Side-chain changes in an antibody Fv against a cupin domain

The target is a cupin type-2 domain-containing protein from Actinomycetes. Its site combines an early strand, the loop that follows it, and a helical region near the C-terminus.

Target sequence: MADFVIREWRLDPFPGDQAPLHVHHRGDEAFYVLDGLLDVQDGTTRHRLEPGSLHVVTAGSPHTFATVGDTGARILVIMSPEVDALVAALHSGESSDLASVWEQHHSSLA

Starting Fv: VH: QVQLQESGPGLVKPSETLSLTCTVSGFSMVGSPWHWVRQAPGKGLEWLGVIQSFAFTHYNTPFTSRLTISVDTSKNQFSLKLSSVTAADTAVYYCAREIGTYLAHWGQGTLVTVSS VL: EIVLTQSPDFQSVTPKEKVTITCRASQSIGKNLHWYQQKPDQSPKLLIKHASTLVSGIPSRFSGSGSGTDFTLTINSLEAEDAATYYCQQLDGYTVTFGQGTKLEIK

The predicted pose of the binder on its target:
């Protein structure tokens, strides 16, 4: 079994955060920009990533991400199998108790 | 290129839950904000809510207690449930994709009638 | 909540005339105001994004202007096919609002 899952996400422009501010308590998560611009908030610091830039969010750090202006972004997200499973569960439509889904994957809203 | 199609029952009884699904084709829905908008007969457009990554949802204030929007990316679908419906919920329901604050792509709409 | 107020609610117009529709926001929204056309029994269709940017495939007789709180949609030589209801829309934070609509009919 692989220790990492790598997903390519194409993010449309949006004026706000793309995800809630959240924490993964186990496993790091990395963002690599293929095209466009991405802001990654990691703790209290906001990092603007250009194509070819990488940022690693370590376990326990509150984070979110956003596109910049009207450009959108294509990114690679590198994550643990558990974080990938959280994303899949949030996107499955099977649970009416999303707080429990976060907790089951050792993650929480900040 | 991007096509959206609403589906679900056209008739719902008062006090029950209205349930609709939007199927997205020609495009992976991951990474886009997805909206529900409705239009009562002869009336204007009314925004219901949006779902983003990580099931991040925002609902129009009058609907916060009754509305649930969810997503199933394995089926490339997102869904609406509106509980405790009344005749006032009779409307054409549209799904839409947002790009940069505007709703670029719309489904054809589906009429849902709330009647005994 | 940002309220968008359109004017007029209804207008009966003659082909080839210039038509102007306004949208007023209850507070400044910069250029984040978009216009849609909706024909009977059809879904809305995006015409203008960001106040003044014409969407690809939309006829050049359509134009938009404005910034802040006051916005205008103009049809410079009305065609019969332009009979429709027009809506303005904005998104602030995560919240979308629409104007109440302007219905154009052909005389």
């Amino acid at each position: 079994m692989a220790d990492f899952v790598i997903r390519e996400w194409r993010l449309d422009p949006f004026p706000g955060d793309q995800a809630p501010l959240h924490v993964h308590h186990r496993g790091d998560e990395a963002f690599y920009v293929l095209d466009g611009l991405l802001d990654v908030q990691d703790g209290t610091t906001r990092h603007r990533l250009e194509p070819g830039s990488l940022h690693v969010v370590t376990a326990g750090s509150p984070h979110t991400f956003a596109t910049v202006g009207d450009t959108g972004a294509r990114i690679l997200v590198i994550m643990s199998p558990e974080v990938d499973a959280l994303v899949a569960a949030l996107h499955s439509g099977e649970s009416s108790d999303l707080a429990s889904v976060w907790e089951q994957h050792h993650s929480s809203l900040a | 290129q991007v096509q959206l199609q609403e589906s679900g029952p056209g008739l719902v009884k008062p006090s029950e839950t209205l349930s609709l699904t939007c199927t997205v084709s020609g495009f992976s829905m991951v990474g886009s904000p997805w909206h529900w908008v409705r239009q009562a007969p002869g009336k204007g457009l009314e925004w219901l809510g949006v779902i983003q990554s990580f099931a991040f949802t925002h609902y129009n204030t009058p609907f916060t207690s009754r509305l649930t929007i969810s997503v199933d990316t394995s089926k490339n679908q997102f869904s609406l449930k509106l509980s405790s419906v009344t005749a006032a919920d009779t409307a054409v329901y549209y799904c839409a994709r947002e790009i940069g604050t505007y709703l670029a792509h719309w489904g054809q709409g589906t009429l849902v009638t709330v009647s005994s | 909540e940002i309220v968008l107020t359109q004017s007029p609610d209804f207008q009966s117009v003659t082909p080839k005339e210039k038509v102007t529709i306004t949208c007023r926001a209850s507070q400044s929204i910069g250029k984040n105001l978009h216009w849609y056309q909706q024909k009977p029994d059809q879904s809305p269709k995006l015409l203008i994004k960001h106040a003044s940017t014409l969407v690809s495939g939309i006829p050049s007789r359509f134009s938009g202007s404005g910034s802040g709180t006051d916005f205008t949609l103009t049809i410079n030589s009305l065609e019969a096919e332009d009979a429709a209801t027009y809506y303005c829309q904005q998104l602030d934070g995560y919240t979308v609002t629409f104007g109440q609509g302007t219905k154009l009919e052909i005389k």

Numbering is sequential along each chain, and the parent is the best design so far. Every structure and outcome here reflects a prediction of the interface, and none is an experimental measurement.

1. The first mutant carries VH p.Gly31Tyr in CDR-H1, where glycine forms a backbone-to-backbone hydrogen bond with target Asp12. It scores far below the parent and has no reliable placement on the target. The close approach of the backbones probably leaves no room for an aromatic ring. Glycine stays.

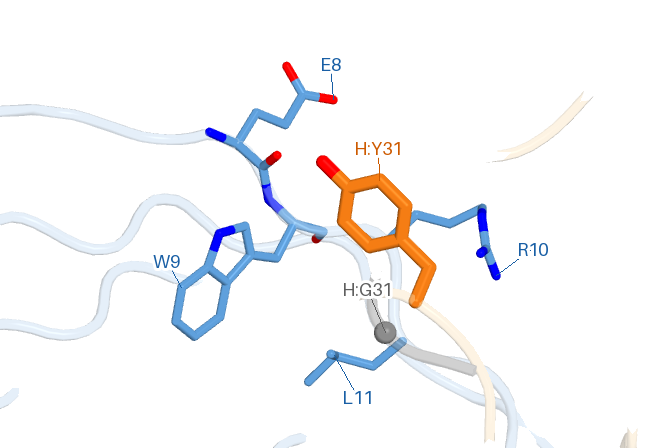
VH p.Gly31Tyr overlaid on the parent's pose, with the old residue gray, the new one orange, and target Glu8, Trp9, Arg10 and Leu11 blue. The close-ups each come from a single predicted structure, whose polar contacts are dashed; the text counts only contacts that most of the models share.

2. VH p.Ser32Asn replaces a serine that hydrogen-bonds to target Arg10 and Asp12. The mutant is expected to be a much weaker binder and is dropped. No convincing complex emerges, so the cause is uncertain, but the longer amide may not fit where a short hydroxyl does.

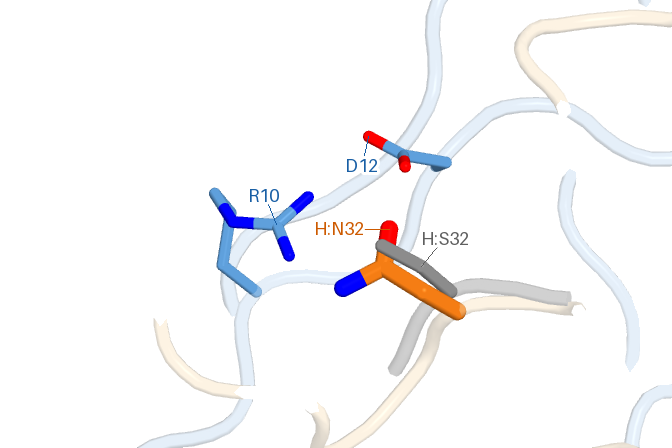
VH p.Ser32Asn overlaid on the parent's pose, beside target Arg10 and Asp12.

3. VH p.Val30Ile enlarges a CDR-H1 residue that rests against target Trp9 and hydrogen-bonds through its backbone to target Arg10. This mutant scores above the parent and replaces it. Isoleucine keeps the Trp9 contact, although the hydrogen bond disappears. Its extra carbon may fill the space beside the indole better.

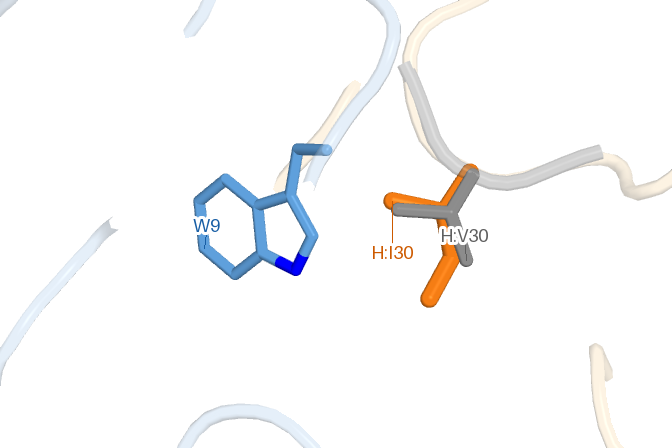
VH p.Val30Ile beside target Trp9.

4. In CDR-H3, VH p.Ile99Asp puts an acid where isoleucine lies against target Pro13. A weaker binder is expected, so the parent stands. Aspartate gives up that packing and sits near target Asp12, while VH Gly100 loses its backbone hydrogen bond with target Pro13. Repulsion between the carboxylates plausibly adds to the cost of losing a nonpolar contact.

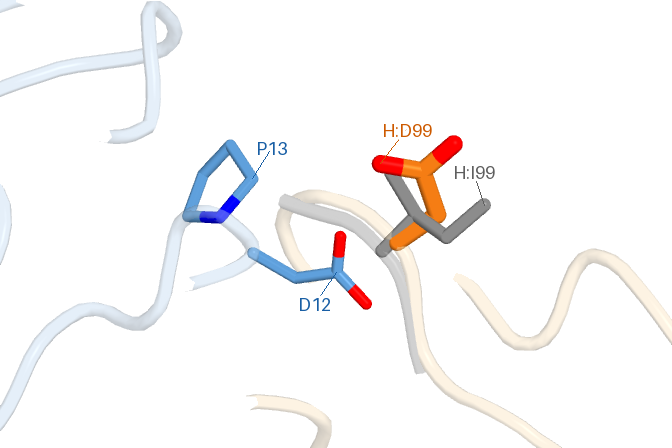
VH p.Ile99Asp with target Asp12 and Pro13.

5. VH p.Ser32Thr adds a methyl group to a serine that, in this parent, hydrogen-bonds to target Asp12. The mutant is expected to be a stronger binder, and the change is carried forward. Threonine keeps the bond and also packs against Asp12. Elsewhere, VH Ser70 meets target Gly93, and VH Arg97 is no longer close to the like-charged target Arg10. Unlike asparagine, threonine preserves the hydroxyl's reach, which probably lets it add surface without upsetting the bond.

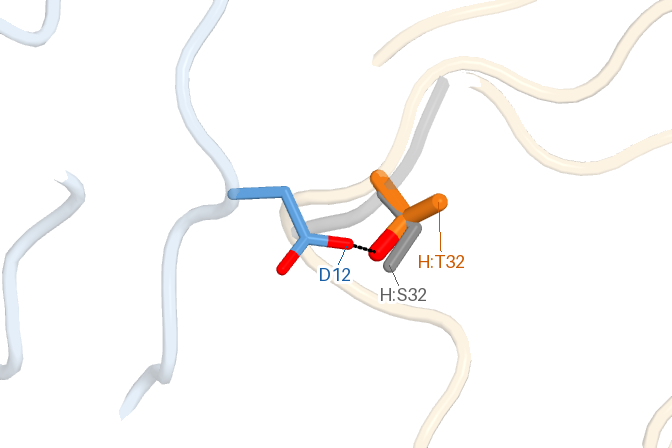
VH p.Ser32Thr next to target Asp12.

6. VH p.Ala55Leu lengthens a CDR-H2 side chain in contact with target Leu90. The mutant scores far below the parent, and alanine is retained. The prediction settles on no dependable binding mode. Although leucine suits a nonpolar neighbor chemically, the space beside this helix may admit only a small residue.

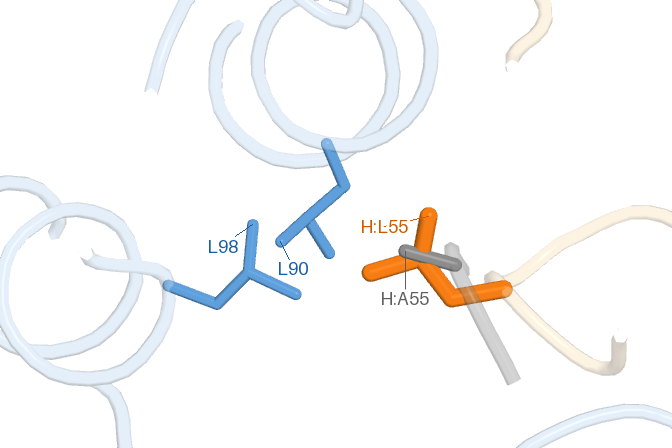
VH p.Ala55Leu with target Leu90 and Leu98.

7. VH p.Glu98Leu and VH p.Ile99Trp come together in CDR-H3, where glutamate touches target Phe14 and isoleucine touches target Pro13. Expected to be a much stronger binder, this mutant becomes the parent. Leucine stays on Phe14, and tryptophan spans target Asp12 and Pro13. VH Ile30 and Phe54 gain packing against target His91, while VH Ser70 leaves target Gly93. A nonpolar partner for the phenyl ring and broader cover over the loop could both help, but their shares cannot be separated here.

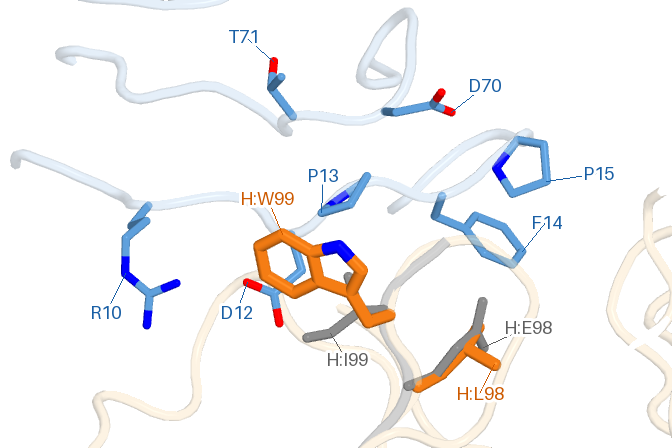
VH p.Glu98Leu and p.Ile99Trp among target Arg10, Asp12, Pro13, Phe14 and Pro15.

8. VH p.Phe56Ile removes a CDR-H2 ring that lies across target Ala19 and Pro20. The result scores below the parent and is set aside. Isoleucine reaches only Pro20. VH Ser53 loses its backbone hydrogen bond with target Gln18, and VH Phe54 its packing against target His91, though VL Leu91 picks up target Pro15. The branched side chain probably covers this loop less well than a flat ring.

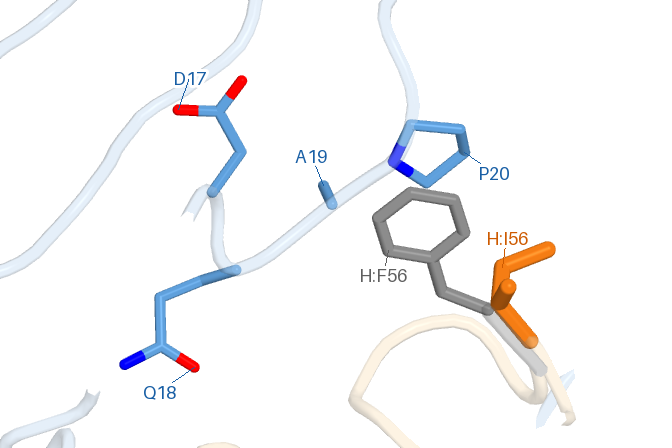
VH p.Phe56Ile alongside target Asp17, Gln18, Ala19 and Pro20.

9. This mutant pairs VH p.Pro33Glu with VH p.Phe56Leu. Proline contacts target Phe14, and phenylalanine contacts target Ala19 and Pro20. The mutant is expected to be a weaker binder, and neither change is kept. Glutamate still meets Phe14, but leucine holds only Pro20. VH Gln52, Ser53 and Phe54 lose contacts with target Phe14, Gln18 and Phe65, respectively, while VL Leu91 gains target Pro15. The resemblance to mutant 8 suggests that the missing ring matters, though losing proline's rigidity may also contribute.

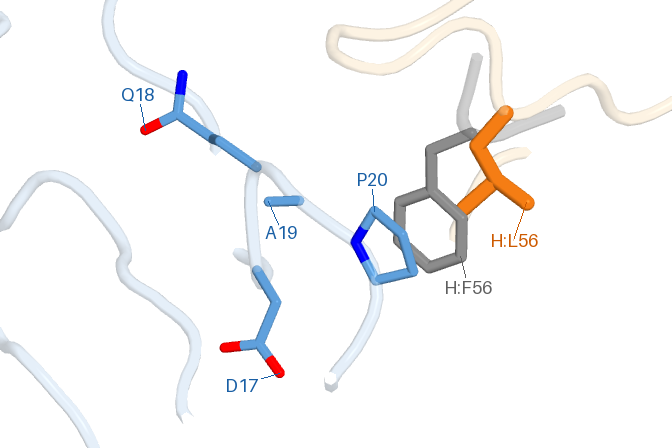
VH p.Phe56Leu near target Asp17, Gln18, Ala19 and Pro20.

10. VH p.Phe54Ile alters a CDR-H2 residue surrounded by target Trp9, Ala19, Pro20, His22, Phe65, Val87, Leu90, His91 and Trp102, with its backbone hydrogen-bonded to His91. It scores far below the parent, so phenylalanine remains. Of those partners, isoleucine retains only Trp9, Ala19 and Phe65. VH Pro33 also leaves target Phe14, and the backbone bond between VH Ser53 and target Gln18 goes. The shorter side chain apparently underfills the pocket, and new contacts from VH Ala55 to target His91 and VH Phe56 to target Gln18 do not compensate.

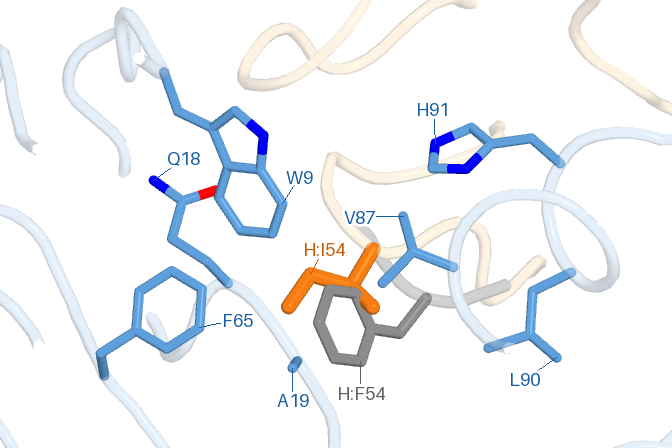
VH p.Phe54Ile amid target Trp9, Ala19, Phe65, Val87, Leu90 and His91.

11. In CDR-L3, VL p.Leu91Val accompanies VL p.Tyr94Lys. Both original residues lean on target Phe14, and tyrosine also hydrogen-bonds to the backbone of target Asp17. A much weaker binder is expected, and the pair is discarded. Valine makes no lasting contact, and lysine only grazes Phe14 and Asp17. VH Gln52 and Ser53 rearrange their hydrogen bonds around target Asp17 and Gln18. Uncovering Phe14 is a likely cost, to which either change could contribute.

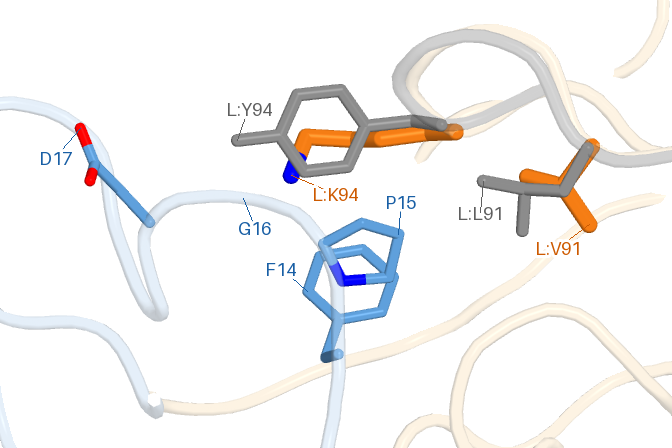
VL p.Leu91Val and p.Tyr94Lys with target Phe14, Pro15, Gly16 and Asp17.

12. VH p.Phe56Tyr adds a hydroxyl to the ring covering target Ala19 and Pro20. The mutant scores about level with the parent, which is retained. Tyrosine makes the same contacts and gains no hydrogen bond to the target. Together with the isoleucine and leucine mutants, this suggests that the ring is the useful feature.

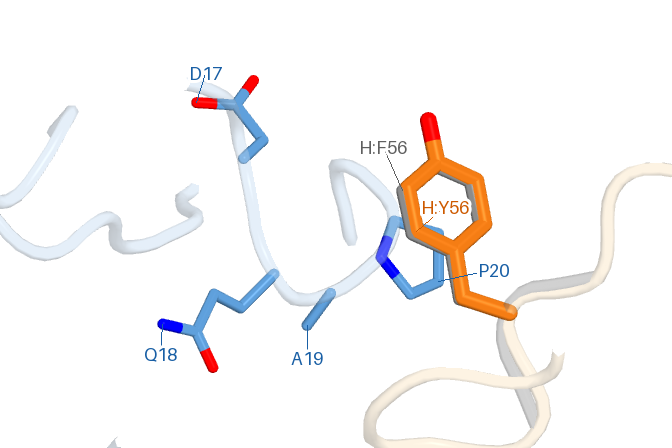
VH p.Phe56Tyr beside target Asp17, Gln18, Ala19 and Pro20.

13. VL p.Leu91His and VL p.Tyr94Val replace the leucine on target Phe14 and the tyrosine that bridges target Phe14 and Asp17. The mutant scores far below the parent and goes no further. Histidine still touches Phe14, but valine has no persistent partner. VH Ser53, Phe54 and Phe56 also lose contacts with target Gln18, Phe65 and Ala19, respectively. Loss of the tyrosine, shared with mutant 11, is a plausible cause, though neither mutant isolates it.

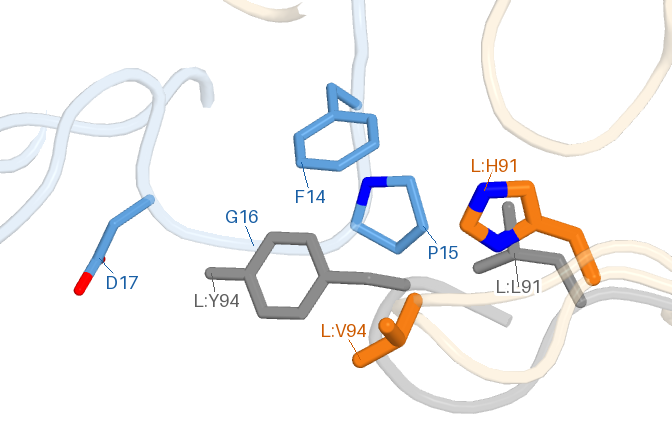
VL p.Leu91His and p.Tyr94Val near target Phe14, Pro15, Gly16 and Asp17.

14. VH p.Ala55Leu is combined with VH p.Leu98Asp. In this parent, alanine only brushes target Leu90 and target Leu98, while VH Leu98 sits against target Phe14. The mutant is expected to be a much weaker binder, leaving the parent unchanged. Its placement is too uncertain to read contacts from. The change at VH position 55 has a similar effect alone in mutant 6, so little can be inferred about the aspartate.

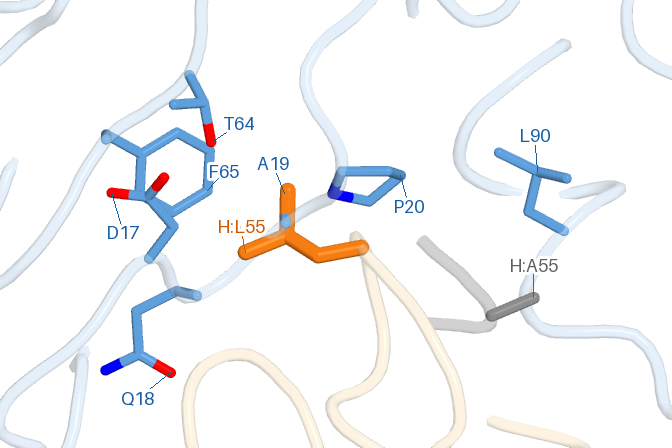
VH p.Ala55Leu overlaid on the parent's pose, near target Gln18, Ala19, Pro20, Phe65 and Leu90.

15. VH p.Leu98Lys introduces a positive charge where leucine contacts target Phe14. It scores below the parent, and leucine stays. Lysine still reaches Phe14, but VH Pro33 shifts from that ring to target Asp12. VH Gln52 gains a hydrogen bond to the backbone of target Asp17, and VH Phe56 meets target Gln18. Lysine's hydrocarbon stem can mimic leucine, but its charge is probably harder to accommodate in this nonpolar cluster.

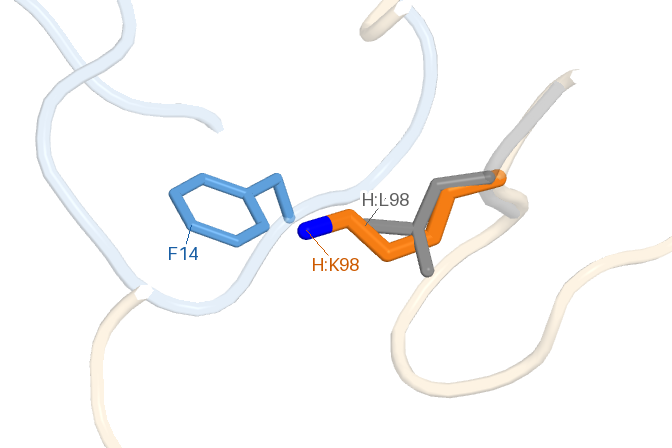
VH p.Leu98Lys beside target Phe14.

The best design overall is mutant 7, which carries VH p.Val30Ile, p.Ser32Thr, p.Glu98Leu and p.Ile99Trp with an unchanged VL. It scores far above the starting Fv, and its interface is predicted with confidence.

Final Fv: VH: QVQLQESGPGLVKPSETLSLTCTVSGFSMIGTPWHWVRQAPGKGLEWLGVIQSFAFTHYNTPFTSRLTISVDTSKNQFSLKLSSVTAADTAVYYCARLWGTYLAHWGQGTLVTVSS VL: EIVLTQSPDFQSVTPKEKVTITCRASQSIGKNLHWYQQKPDQSPKLLIKHASTLVSGIPSRFSGSGSGTDFTLTINSLEAEDAATYYCQQLDGYTVTFGQGTKLEIK

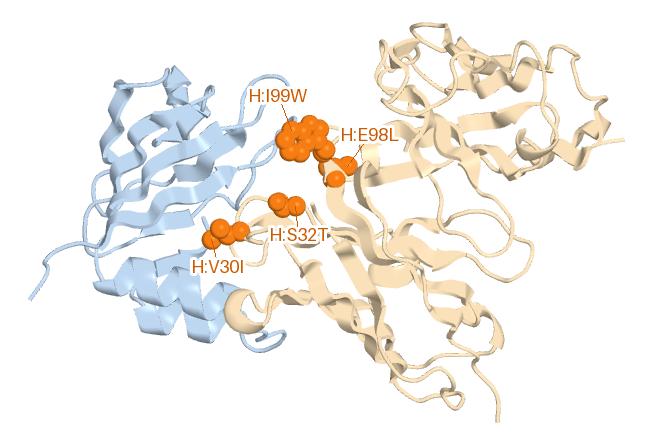
The whole final complex, with the target pale blue, the binder pale orange, and side chains that differ from the start as orange spheres.

Against this target, the predictions favor aromatic residues in CDR-H2: VH Phe54 in the pocket between the strands and helices, and phenylalanine or tyrosine at VH position 56 over target Ala19 and Pro20. They also favor a largely nonpolar enclosure for target Phe14, including VH Pro33, VH Leu98, VL Leu91 and VL Tyr94, with the tyrosine bonding to the backbone of target Asp17. Of these, only VH Leu98 is tested alone.

Along target Trp9 to Pro13, the preferred VH residues are a hydrophobic Ile30, a close-fitting Gly31, a hydroxyl-bearing Thr32 and, in company with Leu98, a broad Trp99. VH Arg97 forms a salt bridge with target Asp12, despite lying near target Arg10 in the final complex, and VH framework residues 71 to 73 meet target His91 to Gly93. No mutant tests the arginine or these framework residues.

The predictions argue against bulk at VH positions 31 and 55, asparagine at VH position 32, and aliphatic replacements for the CDR-H2 rings. They also disfavor an acid at VH position 99, lysine at VH position 98, and paired CDR-L3 changes that remove the tyrosine.